Client: The target is a bacterial Fido domain-containing protein: MEKENGKVEGILAAVYQSVFGGDVYPSLEEKAANLLYFMIKDHPYADGCKRIAASLFLEFLARNNALYRDDSKIISDGALVAITLMIAESIPEEKDIMVNLVMNFLTM

The starting nanobody, numbered sequentially along its chain, is: QVQLQESGGGLVQAGGSLRLSCAASGSISSFDIVGWYRQAPGKEREFVAGIRSNGRTNYADSVKGRFTISRDNDTVYLQMNSLKPEDTAVYYCAAARLGKYGYYYPEMYWGQGTQVTVSS

Backbone model:
């Protein structure tokens, strides 16, 4: 748990960084989707890492006032579990598809 | 191995125009962001202009309204109008791939640079 805090901070820093005079991930949805993706892919085989990644993702949304829309969670627990599993089993060439899938749930 | 090659630099009088081009050894479309930085003697490299794969552009305040970035599948361009002596620098083509599969920081690629000199 504590030995992973440096990696979590690193991934958070990466989704907020800027290149070419602007944010690498300009929208909250892009930041959140890439955060989830990186958390899962950085530890693809560790038990519990998917649960930690999902919790961090939800906390990120909550801290940015984006977890709820019209008093309902923006993404159901079942959907998040399914997406987390799809990301874990994806190949690197599928990153854009996975990120877009997460973003689509966040903008529905 | 990715290589970026700039062209179109040179000497121009103040008020003039130049058009820079940058080609990649692969496809420019393989990068998420491409653009230009510049470095004047004794100064740090600074951002000039960028264009994302979705067409969105960004410019440094010092060049807004004078410079226009564009791209096609193979090449990124920088049209530089109303040039000032302060624009004198080595101009670097730059490209980034956003992180994948444990590489969560962008990978930056740089050209060798082309000299732009604006005489007063």
């Amino acid at each position: 748990m504590e030995k992973e805090n440096g990696k979590v901070e690193g991934i958070l820093a990466a989704v907020y960084q800027s290149v070419f005079g602007g944010d690498v991930y300009p929208s909250l949805e892009e930041k959140a989707a890439n955060l989830l993706y990186f958390m899962i892919k950085d530890h693809p085989y560790a038990d519990g890492c998917k649960r930690i990644a999902a919790s961090l993702f939800l906390e990120f949304l909550a801290r940015n006032n984006a977890l709820y829309r019209d008093d309902s969670k923006i993404i159901s627990d079942g959907a998040l579990v399914a997406i987390t599993l799809m990301i874990a089993e994806s190949i690197p060439e599928e990153k854009d598809i996975m990120v877009n899938l997460v973003m689509n749930f966040l903008t529905m | 191995q990715v290589q970026l090659q700039e062209s179109g630099g040179g000497l121009v009088q103040a008020g003039g125009s130049l058009r820079l081009s940058c080609a990649a050894s692969g496809s420019i479309s393989s990068f998420d962001i491409v653009g230009w930085y510049r470095q004047a003697p004794g100064k740090e490299r600074e951002f000039v202009a960028g264009i994302r794969s979705n067409g969105r552009t960004n410019y440094a305040d010092s060049v807004k309204g004078r410079f226009t970035i564009s791209r096609d599948n193979d090449t990124v361009y920088l049209q530089m109008n109303s040039l000032k002596p302060e624009d004198t620098a080595v101009y670097y083509c730059a490209a980034a791939r956003l992180g994948k599969y444990g590489y969560y920081y962008p990978e930056m690629y740089w050209g060798q640079g082309t000299q732009v000199t604006v005489s007063s």

Consultant: All structures and binding effects here are model predictions, not experimental findings.

Client: What happens with Val34→Ser in the nanobody's CDR1, plus Leu98→Phe, Tyr103→His and Tyr105→Gln in CDR3?

Consultant: The calculation favors this mutant, making it the current lead. The larger Phe98 keeps target Val24 and adds Val19, while Ser34 still only grazes target Phe20. His103 has no stable contact, and Gln105 loses tyrosine's hydrogen bond to target Gly10. The nanobody's Gly102 gains one to target Asp42. No single substitution can take the credit.

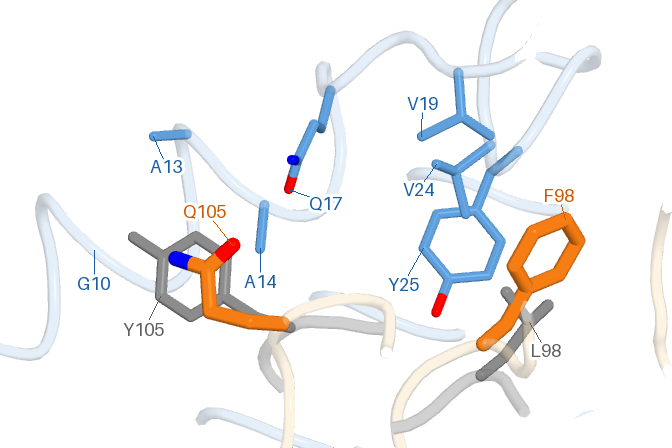
Tyr105→Gln and Leu98→Phe near target Gly10, Gln17, Val19 and Val24, with old side chains gray, new ones orange and target residues blue. The close-ups each come from a single predicted structure, whose polar contacts are dashed; the discussion ignores those that don't recur across predictions.

Client: And Gly50→Met in CDR2?

Consultant: Expect a much weaker binder. Gly50 lies at the edge of target Phe20, and with methionine the nanobody has no reliable placement. A long side chain probably crowds that ring.

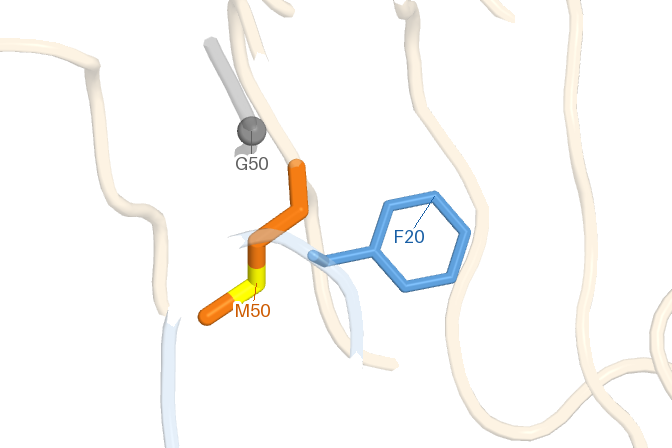
Gly50→Met beside target Phe20.

Client: What about Ala96→Leu in CDR3?

Consultant: This is expected to be a stronger binder and becomes the current lead. Alanine only brushes target Phe20, whereas leucine reaches Val24, plausibly filling a hydrophobic gap. The nanobody's Phe98 and Gly99 also engage target Tyr25, and Tyr104 reaches target Lys7.

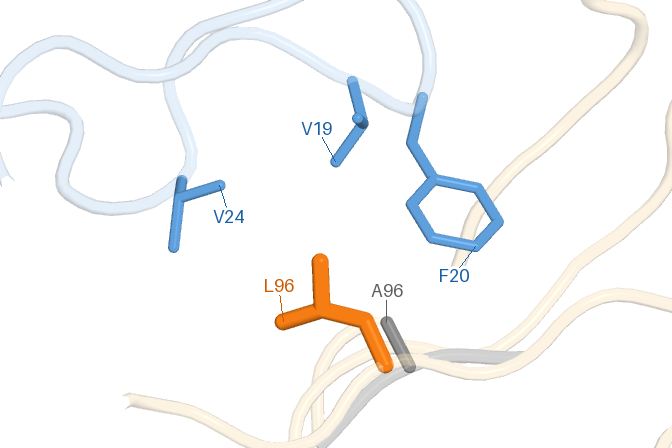
Ala96→Leu with target Val19, Phe20 and Val24.

Client: Suppose we revert two positions, with Ser34→Val and Phe98→Leu?

Consultant: The calculation is essentially indifferent, so the current lead stays. Leu98 covers target Val24 and Tyr25 as phenylalanine does, and Val34 remains marginal, although Gly99 loses its hydrogen bond to Tyr25. An aromatic ring at 98 seems optional.

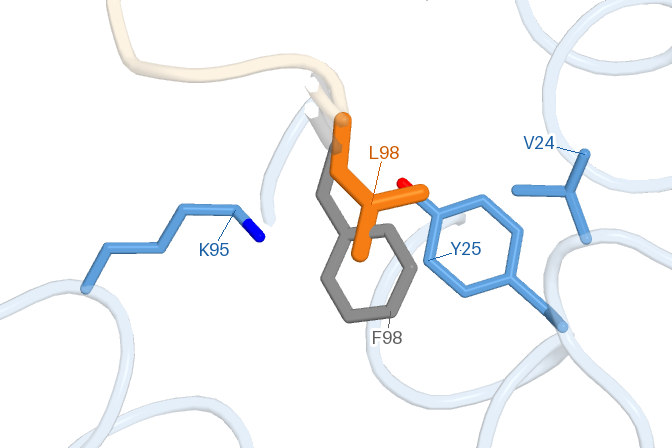
Phe98→Leu with target Val24, Tyr25 and Lys95.

Client: How about Asp32→Asn in CDR1 with Phe98→Tyr?

Consultant: The pair is favored by the calculation and carried forward as the current lead. Neither residue at 32 holds a contact, and Tyr98 meets the same target Val24 and Tyr25. The contacts leave the gain unexplained.

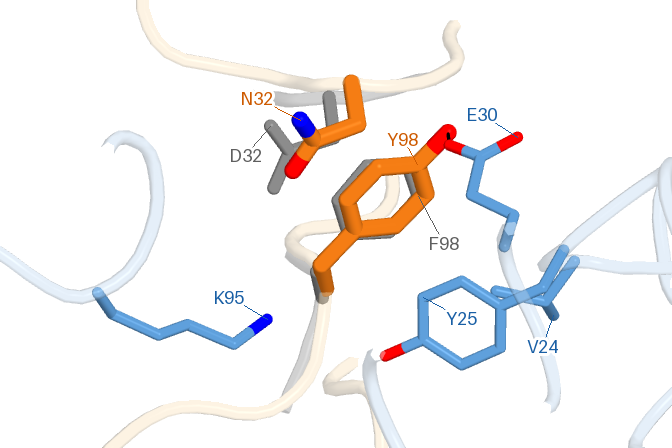
Phe98→Tyr and Asp32→Asn with target Val24, Tyr25, Glu30 and Lys95.

Client: What do Tyr101→Ile and Tyr104→Lys do in CDR3?

Consultant: They are strongly disfavored by the calculation. In the current lead, Tyr101 rests against target Tyr37, Lys41 and Pro92, while Tyr104 spans target Lys7, Gly10, Ile11, Ala14 and Phe38. No dependable complex emerges without these rings, perhaps because their broad surfaces anchor the loop.

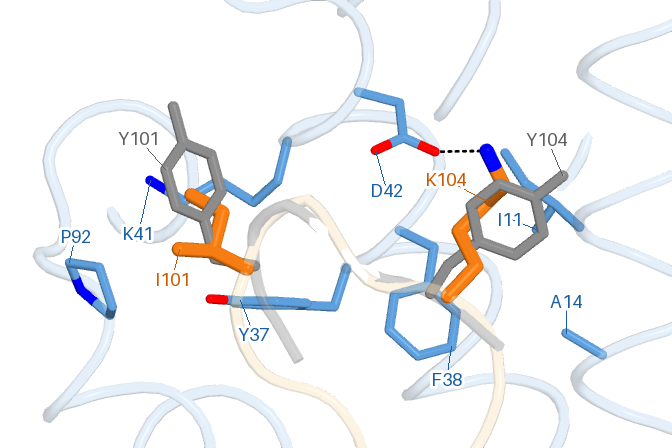
Tyr104→Lys and Tyr101→Ile with target Ile11, Tyr37, Phe38 and Pro92.

Client: And Ser34→Asn, Gly50→Ser, Arg52→Asn and Tyr101→Ser together?

Consultant: A much weaker binder is expected. Asn34 stays peripheral, Ser50 contacts target Phe20, and Ser101 keeps tyrosine's partners. In CDR2, however, the shorter Asn52 loses arginine's hydrogen bonds to the backbone of target Asp23 and Val24, along with its contact with Pro26. That is a plausible cause, though not an isolated one.

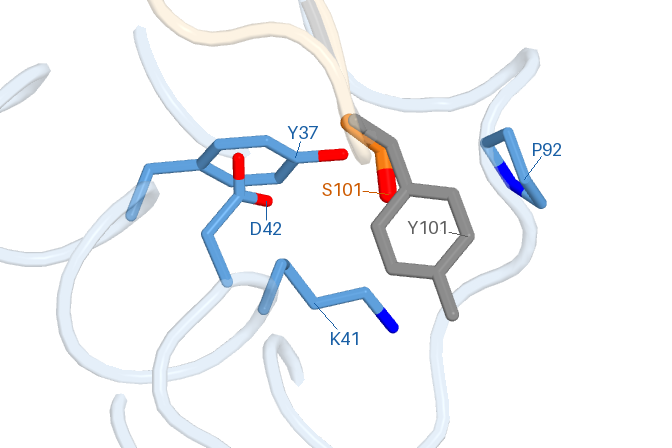
Tyr101→Ser with target Tyr37, Lys41 and Pro92.

Client: What about Ile33→Ala, Ser34→Ala, Gly50→Ile and Tyr101→Arg?

Consultant: The calculation heavily disfavors them and leaves the binding position uncertain. Ala33 trims a CDR1 side chain that touches target Phe20, Ile50 adds bulk beside that ring, and Arg101 could bring positive charge near target Lys41. Any of these might contribute.

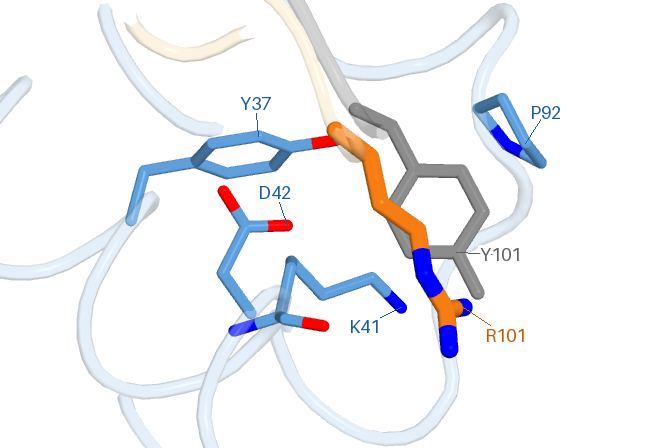
Tyr101→Arg with target Tyr37, Lys41 and Asp42.

Client: What does Tyr104→Lys do alone?

Consultant: It gives a much weaker predicted binder. Tyrosine's broad contact with the target helices shrinks to a light touch on Phe38 and Asp42. A flexible, charged chain apparently suits this largely nonpolar patch poorly, even with an aspartate nearby.

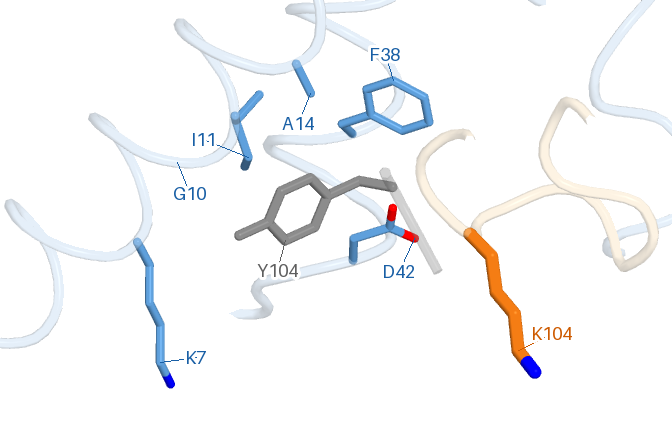
Tyr104→Lys with target Ile11, Ala14, Phe38 and Asp42.

Client: And Gly99→Ser in CDR3?

Consultant: This is strongly disfavored by the calculation. The backbone at 99 keeps its hydrogen bond to target Lys95 but loses the one to Tyr25, and Gly102 loses its bond to target Asp42. The loop may depend on glycine's small size or backbone freedom.

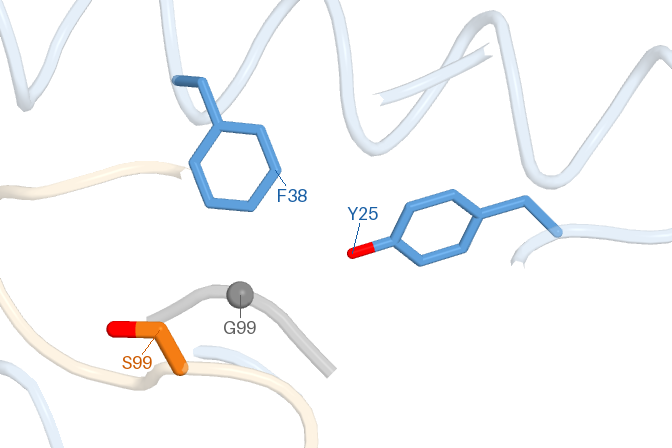
Gly99→Ser with target Tyr25 and Phe38.

Client: How do Ile33→Leu, Tyr98→Phe, Tyr104→Ile and Pro106→Asp fare?

Consultant: Together they should make a far weaker binder, by the calculation. Leu33 and Phe98 preserve the old contacts, but Ile104 reaches only target Ile11 and Asp42. In CDR3, Asp106 trades proline's contacts with target Ala14, Gln17 and Val24 for a hydrogen bond to Tyr25. Lost nonpolar contact may outweigh that bond.

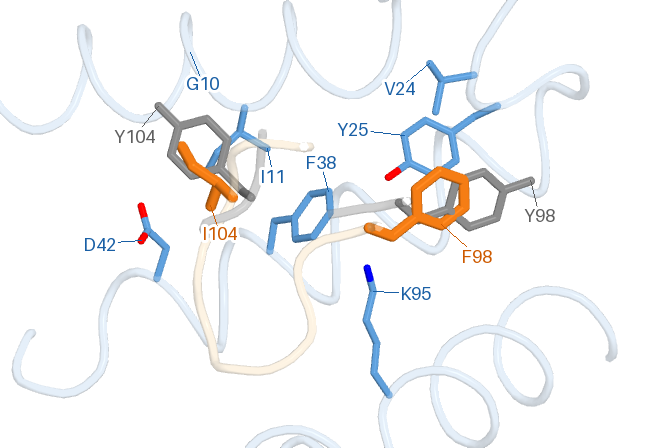
Tyr104→Ile and Tyr98→Phe with target Ile11, Val24, Tyr25 and Asp42.

Client: What about Lys100→Pro, His103→Tyr, Pro106→Leu and Met108→Ala, all in CDR3?

Consultant: The calculation sharply disfavors this mutant, with no trustworthy arrangement. In the current lead, Lys100 is marginal, His103's backbone bonds to target Asp42, and Met108 touches target Phe20. Removing one proline and adding another could reshape the loop, while Ala108 offers Phe20 less surface.

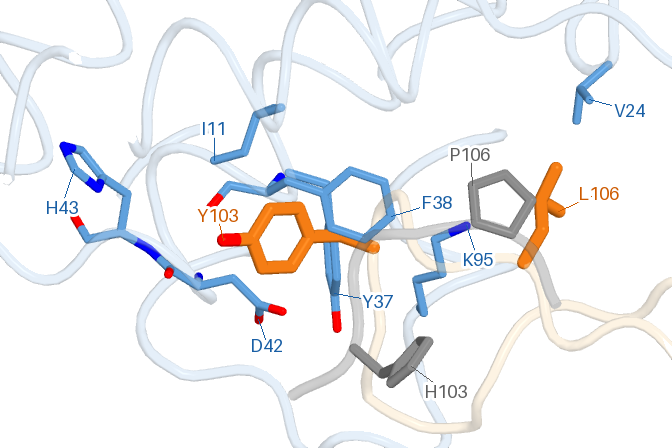
His103→Tyr and Pro106→Leu, laid onto the earlier design's pose, with target Val24, Phe38 and Asp42.

Client: And Gly35→Val, Asn58→Leu, Leu96→Trp and Tyr98→Asn?

Consultant: Expect a far weaker binder, whose placement is unresolved. Leucine's side chain cannot replace the hydrogen bonds from CDR2's Asn58 to the backbone of target Phe20 and Gly21. Val35 in CDR1 may crowd Phe20, Trp96 may overfill the space by target Val19 and Val24, and Asn98 gives up a ring. Their effects cannot be separated.

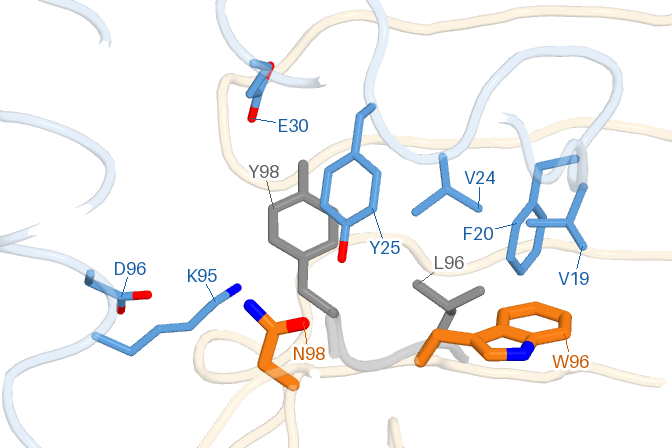
Leu96→Trp and Tyr98→Asn, laid onto the earlier design's pose, with target Val19, Val24 and Tyr25.

Client: What follows from Gly35→Pro, Ala94→Ile, Gly102→Val and Tyr104→Trp?

Consultant: The set is heavily disfavored by the calculation, and no convincing complex results. Every substitution adds bulk: at 35 and 94 beside target Phe20, at 102 by Asp42, and at 104 against the target helices. Crowding or backbone strain is plausible.

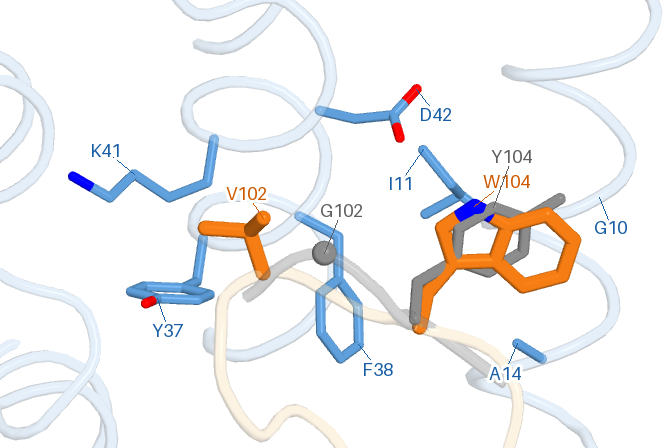
Tyr104→Trp and Gly102→Val with target Ile11, Phe38 and Asp42.

Client: And Tyr104→Ile by itself?

Consultant: It is expected to be a weaker binder, though less severely than with lysine. Isoleucine retains target Ile11 and Phe38 but misses Lys7, Gly10 and Ala14. Hydrophobicity seems to recover part of tyrosine's contribution, without the ring's reach.

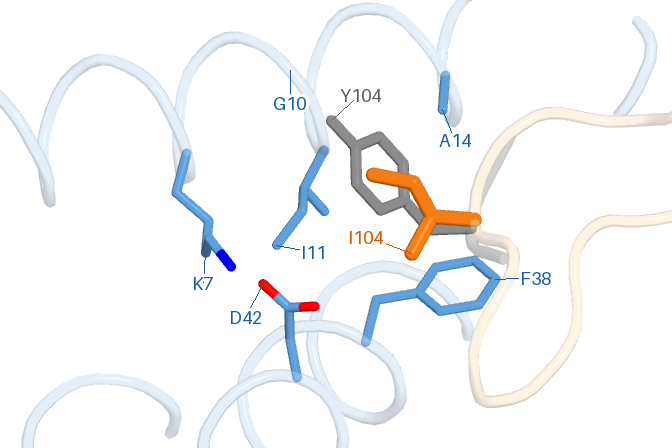
Tyr104→Ile with target Lys7, Gly10, Ile11, Ala14 and Phe38.

Client: How about Gly35→Val with Tyr104→Phe?

Consultant: The calculation strongly disfavors the pair and cannot place it reliably. Phenylalanine preserves the ring at 104, so suspicion falls on valine crowding target Phe20. Still, a role for the missing hydroxyl cannot be excluded.

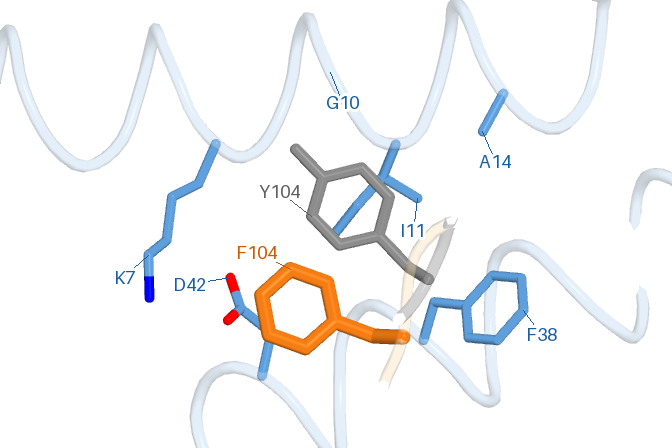
Tyr104→Phe with target Ile11, Ala14, Phe38 and Asp42.

Client: What about Leu96→Ala with Met108→Glu?

Consultant: This is predicted to be a much weaker binder, without a settled binding position. Ala96 undoes a favored substitution at target Val19 and Val24, and Glu108 puts a charge where methionine meets Phe20. Both probably erode the hydrophobic contact.

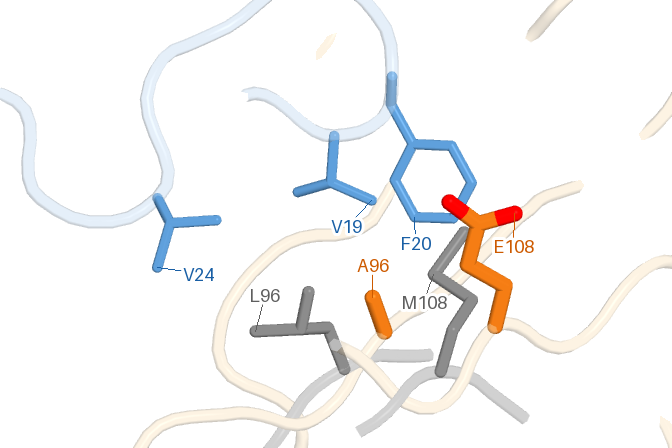
Leu96→Ala and Met108→Glu with target Val19, Phe20 and Val24.

Client: And Gly99→Asp?

Consultant: Aspartate is sharply disfavored by the calculation. Despite the opposite charges, it only skims target Lys95, and glycine's backbone bonds to Tyr25 and Lys95 disappear. As with serine, neighboring contacts loosen, suggesting that a side chain here distorts the loop.

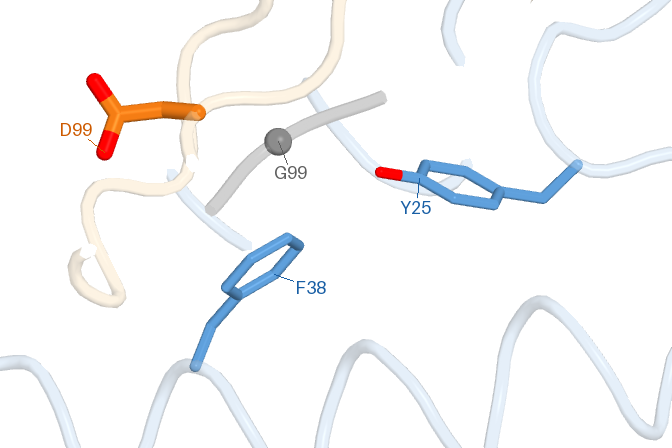
Gly99→Asp with target Tyr25 and Phe38.

Client: What about Ser34→Asn with Gly99→Leu?

Consultant: A far weaker binder is expected, and its placement is doubtful. Ser34 hardly engages target Phe20, whereas Gly99 bonds to target Tyr25 and Lys95. Leu99 is the likelier cause, given the serine and aspartate outcomes, but it is not isolated.

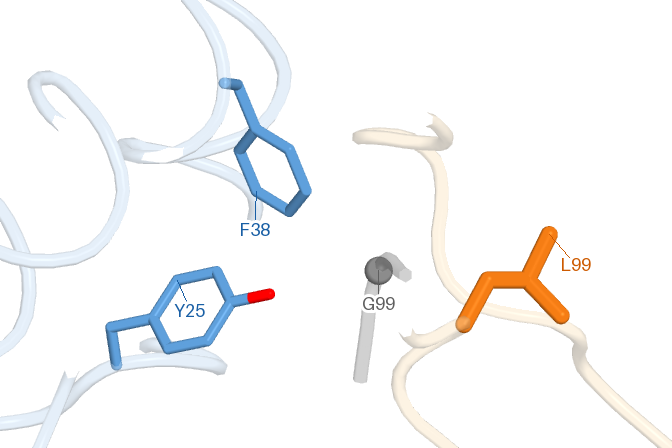
Gly99→Leu, laid onto the earlier design's pose, with target Tyr25 and Phe38.

Client: Which design comes out best overall?

Consultant: The current lead, which carries Asp32→Asn, Val34→Ser, Ala96→Leu, Leu98→Tyr, Tyr103→His and Tyr105→Gln. It is expected to be a much stronger binder than the start, although confidence in its modelled interface is only moderate.

Its sequence is: QVQLQESGGGLVQAGGSLRLSCAASGSISSFNISGWYRQAPGKEREFVAGIRSNGRTNYADSVKGRFTISRDNDTVYLQMNSLKPEDTAVYYCAALRYGKYGHYQPEMYWGQGTQVTVSS

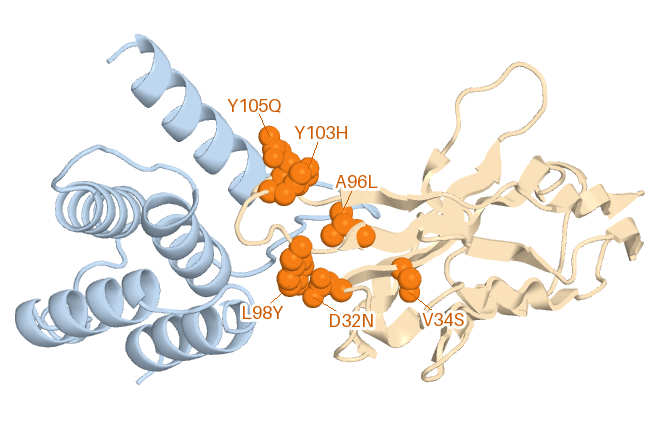
The final complex, with the target pale blue, the nanobody pale orange and side chains that differ from the start as orange spheres.

Client: So what does this target want from a binder?

Consultant: The predictions favor a snug, largely hydrophobic pocket for target Phe20, formed by the nanobody's Ile33, Ala94, Met108 and framework Tyr37 and Phe47, with glycine at 35 and 50 apparently leaving room. Arg52 and Asn58 supply hydrogen bonds to the backbone of that target loop.

In CDR3, they favor leucine at 96 and a sizeable side chain such as tyrosine at 98 over target Val24, with Pro106 alongside. Tyr101 and especially Tyr104 provide broad rings against the target helices, while the backbone at 99, 102 and 103 bonds to target Tyr25, Lys95 and Asp42.

The predictions argue against replacing Gly99, adding bulk at 50, or putting lysine or isoleucine at 104. Less certainly, since these changes come only in combinations, they also discourage bulk at 35, charge at 108 and losing the polar side chains at 52 and 58.